The binder covered a patch of a bacterial PadR-like transcriptional regulator where a helical face lay beside β-strands and a loop. This surface offered aromatic rings, an acidic side chain and a run of basic residues. The binder was a 124-residue nanobody (VHH), numbered here sequentially along the chain rather than by an antibody scheme.

Target sequence: MTKINKELLKGSSDILLLKILADKPLYGYEIAKQIKQLSDDVLAMGEGTLYPLLHRLEQAKLLESFWQDANGRKRKYYALTAQGKKILETKTAEWKAFTEAINSIVS

Starting nanobody: QVQLQESGGGLVQPGSSLRLSCAASGFTFEYHGMHWVRQAPGKGPEWVSSISYDGDEINYATSVKGRFSISRDNPSKTLYLQMNSLRPEDSAVYYCAADGPDEISPPDLDFEYRGQGTQVTVSS

Modelled complex:
Amino acid sequence: MTKINKELLKGSSDILLLKILADKPLYGYEIAKQIKQLSDDVLAMGEGTLYPLLHRLEQAKLLESFWQDANGRKRKYYALTAQGKKILETKTAEWKAFTEAINSIVS
Amino acid sequence: QVQLQESGGGLVQPGSSLRLSCAASGFTFEYHGMHWVRQAPGKGPEWVSSISYDGDEINYATSVKGRFSISRDNPSKTLYLQMNSLRPEDSAVYYCAADGPDEISPPDLDFEYRGQGTQVTVSS
Repeated sequence: MTKINKELLKGSSDILLLKILADKPLYGYEIAKQIKQLSDDVLAMGEGTLYPLLHRLEQAKLLESFWQDANGRKRKYYALTAQGKKILETKTAEWKAFTEAINSIVS
Repeated sequence: QVQLQESGGGLVQPGSSLRLSCAASGFTFEYHGMHWVRQAPGKGPEWVSSISYDGDEINYATSVKGRFSISRDNPSKTLYLQMNSLRPEDSAVYYCAADGPDEISPPDLDFEYRGQGTQVTVSS
């Protein structure tokens, strides 16, 4: 597995969670699994990183949550709000501009 | 390693009070719902109380409501049970248990983590 500097991951954590949740609501385990799978195991978020971020984004009204019954347990699912979708669009555009600028210099 | 270590049990007379503690390590305690469960000799486990990860939602079994008080201190990763007006039928091994993060277990006692317990004996 390729090691990614923590500072690069910190700068992209919000956009990663917002993007993963853009299609449908998910609970924490599913979010962590998708981040790992979609990045070909390059990125991973542990419990101590993922849940503080989810709770912070919910408090900022970028996510909303609800409880859903599954297999005799209730799990807290997170979904993008309308505001969260707008922020994802803005952050995605910023990321694309940033990476183009960086690639023009380093590649 | 996940660890839940209970303490504070003992032998007491009816009407006495005890405060149980559960020290947690090896997981992000502050994101897990917590429970107290007790088991008397020759009986199955009995759920006693629960508290949500942030402390905002608290529930009690009817047999202990009004006498027991659950609390948590997330900075110290410690769960508590204040037991007042103890009765002989409260005699049991008490253990703490954790849900998964952002989960709530039903009363079927299927928890992610469980401690080893502390003995409480109430006799005259």

All structures were computed, and the effect of each substitution was inferred from the predicted interface rather than measured. The starting nanobody could not be placed reliably on the target.

P101->L, in the binder's CDR3, was expected to weaken binding. Leucine added bulk and removed proline's restraint on the backbone, but neither version settled into a clear position, so contacts could not explain the result. Proline stayed.

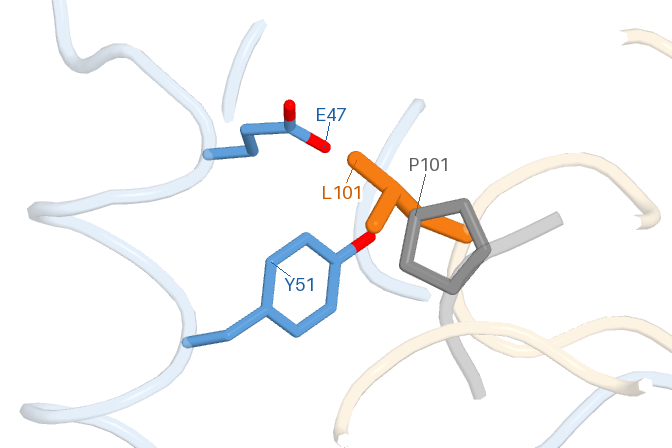
P101->L near target E47 and Y51, with the old side chain gray, the new one orange and target residues blue. In every panel, a dashed line is a polar contact in that particular model; the description keeps to bonds found in a majority of the models.

Owing to P101->R, the predicted complex weakened relative to the start. A long, positive side chain at this CDR3 position left the placement as uncertain as leucine had, and it was dropped.

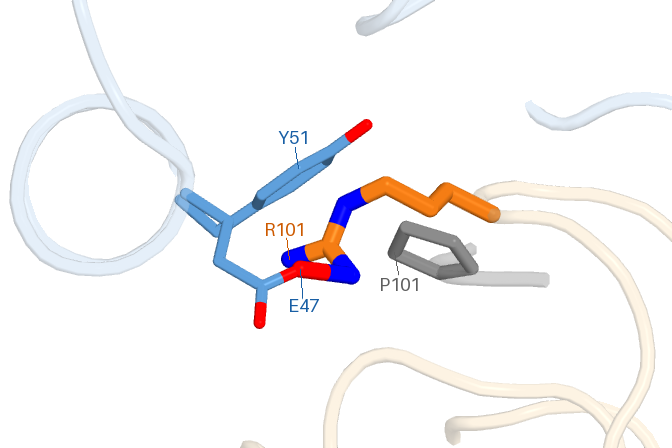
P101->R with target E47 and Y51.

When Y31->R was made in CDR1, the nanobody was predicted to bind worse. An aromatic ring gave way to a flexible, charged chain, with no dependable structure to show what was lost. Tyrosine was retained.

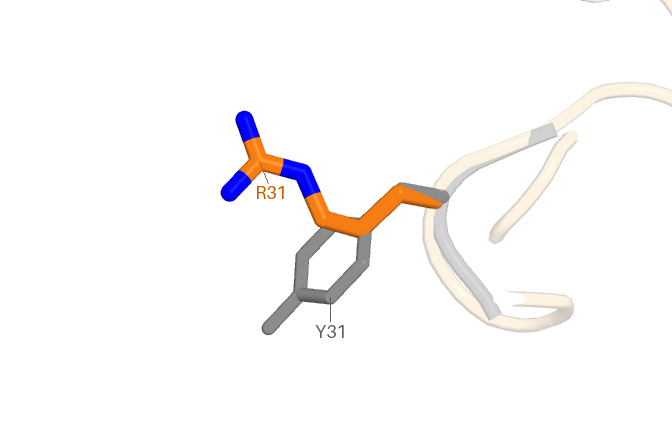
Y31->R, with the old binder laid onto the new pose and no target residue close enough to draw.

Predicted binding with I104->K, in CDR3, held at about the starting level. Unlike the start, this variant had a defined position: the lysine lay against target W67, and its backbone hydrogen-bonded to that of target K74. These contacts brought no clear advantage, and the substitution was not kept.

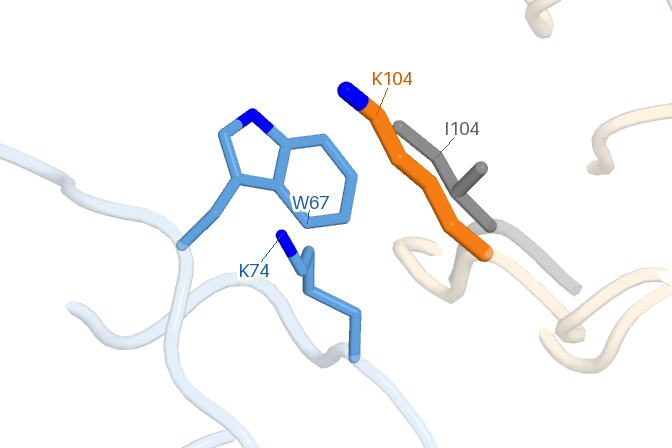
I104->K with target W67 and K74.

Judged against the starting design, the E103->L variant's modelled hold on the target was looser. CDR3 lost a negative charge that may have suited the target's basic residues, although neither complex was certain enough to show this. Glutamate stayed.

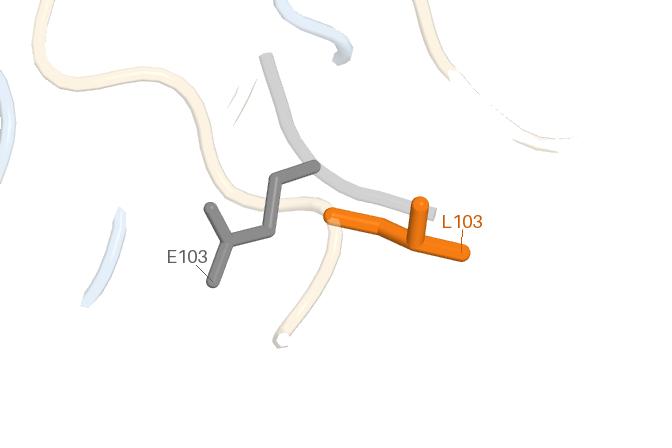
E103->L, with the old binder laid onto the new pose and no target residue near enough to show.

P106->T, also in CDR3, was expected to leave binding about as it was. The variant took up a defined position, with the threonine hydrogen-bonding to the backbone of G72 in the target's loop. Threonine has hydrogen-bond donors that proline lacks, but they apparently added little overall, and the start remained the best design so far.

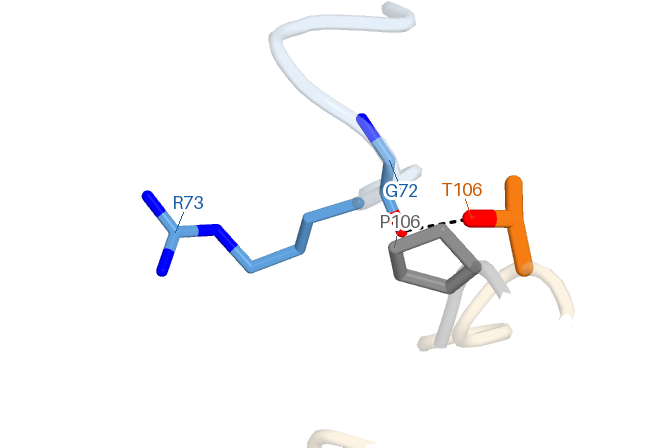
P106->T with target G72 and R73.

Owing to D102->E, in CDR3, the predicted complex strengthened greatly. Where the aspartate design had no reliable placement, the glutamate rested against target Y51, K76 and Y78 and hydrogen-bonded to target H55 and Y78. Its backbone also paired with that of target K76. The charge was unchanged, so the extra methylene probably let the carboxylate reach its partners comfortably while the main chain lay along the target strand. E102 was carried forward.

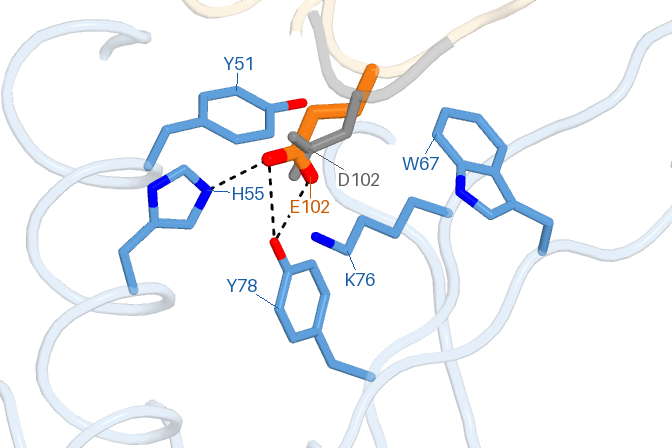
D102->E with target Y51, H55, W67, K76 and Y78.

With P107->G added to that design, the nanobody was predicted to bind better. Neither residue at this CDR3 position touched the target consistently, but contacts shifted nearby. Binder D99 gained a salt bridge to target R73, and binder S105 replaced P106 against that arginine, while binder I104 lost contact with target W67. Glycine's flexibility may have let the loop settle around the arginine. G107 was kept alongside E102.

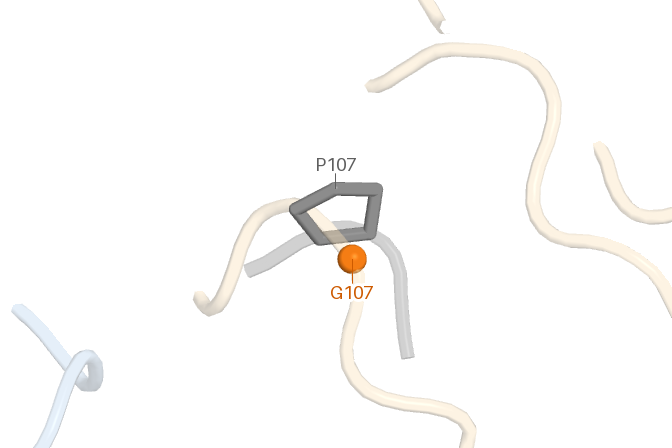
P107->G, with no target residue close enough to draw.

Predicted binding with E102->D worsened sharply against the best design so far. Glutamate's contacts with target Y51, H55, K76 and Y78 gave way to an uncertain placement of the whole binder. The more flexible loop evidently did not compensate for the shorter acid, and E102 stayed.

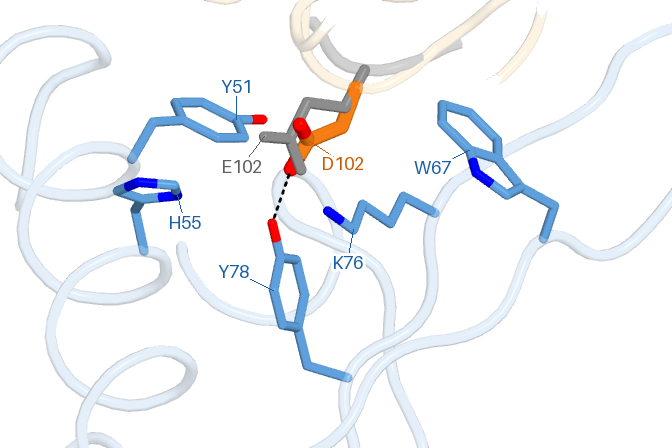
E102->D with target Y51, H55, W67, K76 and Y78.

Judged against the best design so far, the T28->F variant's modelled hold was firmer. This CDR1 threonine had touched and hydrogen-bonded to target E47. Phenylalanine gave up the bond but lay across both E47 and G48 of the target, while binder H32 stopped packing against that glutamate. A glycine leaves the helix surface open, which plausibly suited a broad, flat ring. F28 joined E102 and G107.

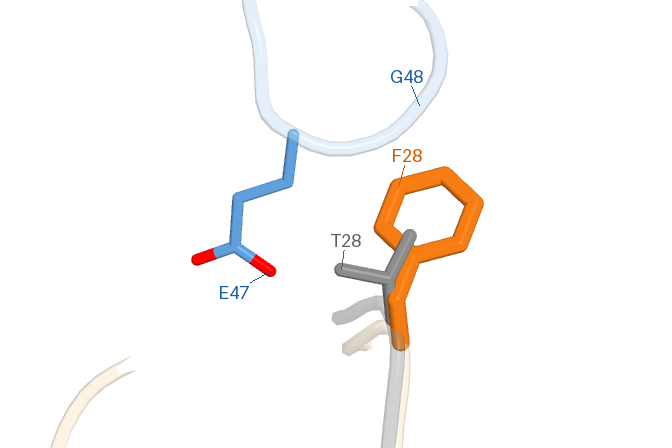
T28->F with target E47 and G48.

E102->V was expected to weaken binding severely. Valine is short and branched, and its side chain could not reproduce glutamate's hydrogen bonds to target H55 and Y78. That may be why the binder no longer had a clear position. The substitution was discarded.

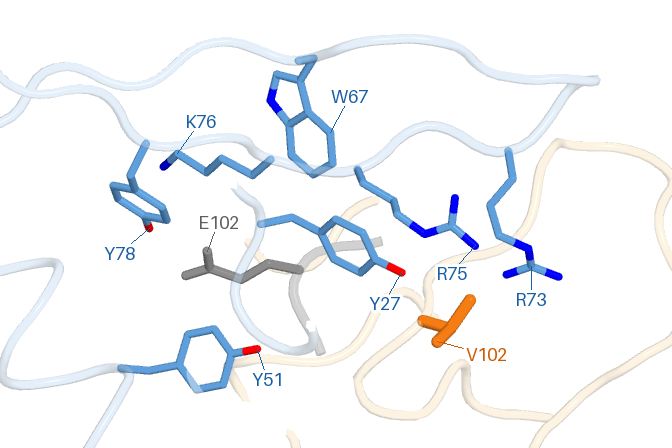
E102->V laid onto the earlier design's pose, with target residues including Y51, W67, K76 and Y78.

Owing to E102->D, this time with binder F28 present, the predicted complex weakened greatly. The binder remained in place, and aspartate made the same kinds of contact with target Y51, H55, K76 and Y78 as glutamate had. Elsewhere, binder H32 regained its packing against target E47, and binder E57 lost its packing against target K74. These small changes did not account for so large a drop, though the shorter chain may have reached its partners with poorer geometry. Glutamate was retained.

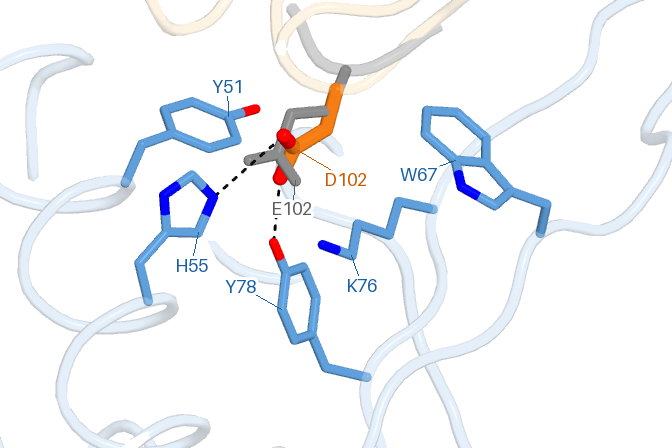
E102->D among target Y51, H55, W67, K76 and Y78.

When P101->W was made, the nanobody was predicted to bind far worse. In the best design so far, the proline nestled against target E47 and Y51, whereas the tryptophan variant could not be placed reliably. The large ring may have crowded the helix, or losing proline's rigidity may have unsettled the neighbouring binder E102. Proline stayed.

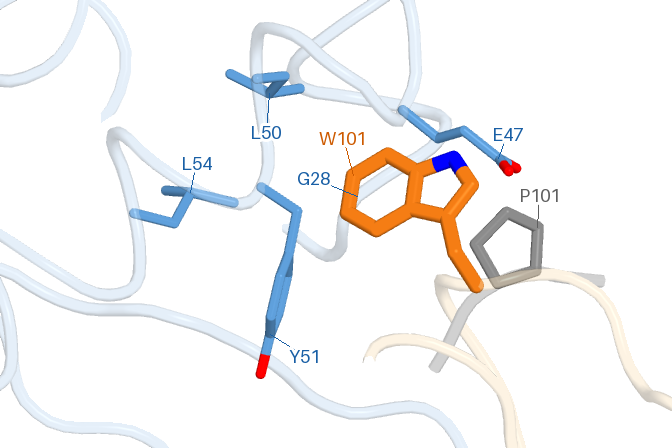
P101->W with target G28, E47, L50, Y51 and L54.

Predicted binding with E102->G worsened greatly. Glycine preserved the backbone hydrogen bonding to target K76 but lost the packing and the bonds to target H55 and Y78. Binder Y53 picked up a hydrogen bond to target Y78, binder E57 met target W67, and binder E112 no longer sat near the like-charged target E47. None of this made up the loss, which suggested that backbone pairing needed the glutamate side chain with it. The variant was dropped.

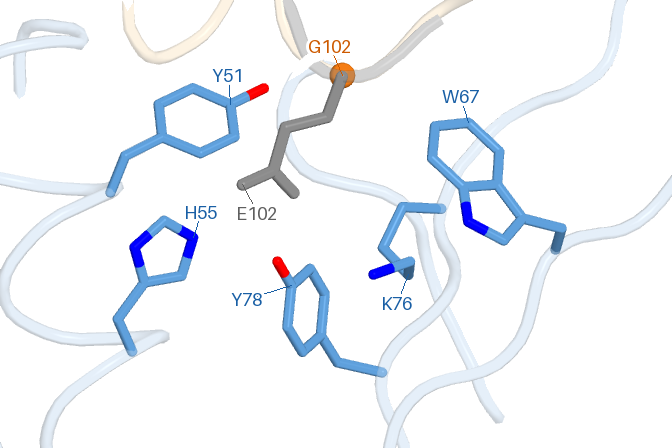
E102->G with target Y51, H55, W67, K76 and Y78.

Against the best design so far, the Y31->L variant's modelled hold was much looser. The CDR1 tyrosine had spanned target Y51, P52 and H55, while leucine reached only Y51. A hydrophobic side chain alone seemed insufficient where an aromatic ring could cover the neighbouring rings of the helix. Tyrosine was kept.

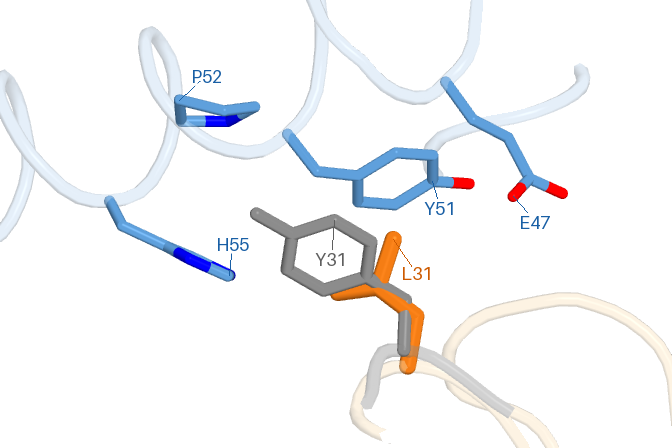
Y31->L with target E47, Y51, P52 and H55.

P101->R, now made in the design carrying F28, E102 and G107, was expected to weaken binding greatly. Proline's fit against target E47 and Y51 was replaced by an uncertain placement, even though arginine might in principle have paired with that glutamate. Like leucine and tryptophan, arginine was both larger and less constrained than proline, so size and backbone shape could not be separated as causes. It was not adopted.

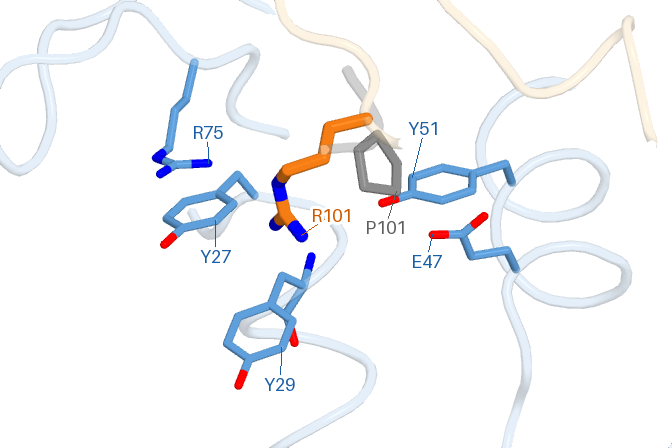
P101->R with target Y27, Y29, E47, Y51 and R75.

The best design overall was T28->F/D102->E/P107->G. It was predicted to bind far better than the start, with moderate confidence in its modelled interface.

Final nanobody: QVQLQESGGGLVQPGSSLRLSCAASGFFFEYHGMHWVRQAPGKGPEWVSSISYDGDEINYATSVKGRFSISRDNPSKTLYLQMNSLRPEDSAVYYCAADGPEEISPGDLDFEYRGQGTQVTVSS

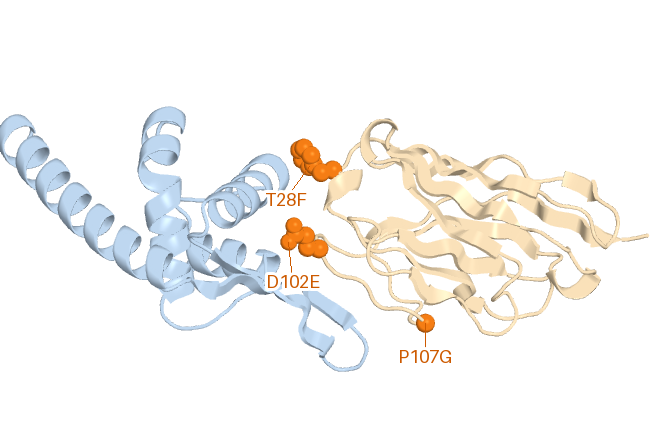
The whole final complex, with the target pale blue, the binder pale orange and the side chains of T28->F/D102->E/P107->G as orange spheres.

Above all, the predictions favoured glutamate at binder position 102, where it linked the target's helix at Y51 and H55 to its strand at K76 and Y78. Along the helix they favoured rings on the binder: phenylalanine at 28 over target E47 and G48, tyrosine at 31 across target Y51, P52 and H55, and a compact proline at 101 against target E47 and Y51. Glycine was preferred to proline at binder position 107, apparently for its effect on the loop.

The target's basic strand was met by acids and backbone pairing. Binder E103 formed salt bridges with target R73 and R75, binder D99 and D108 with target R73, and binder E57 with target K74, although of these acids only E103 was varied. Binder I104 paired with the backbone of target K74, and binder Y53 lay against target W67 and K76. On the binder, the predictions argued against shortening or removing the acid at 102, putting bulky residues at 101, exchanging the ring at 31 for leucine or arginine, and replacing the acid at 103 with leucine.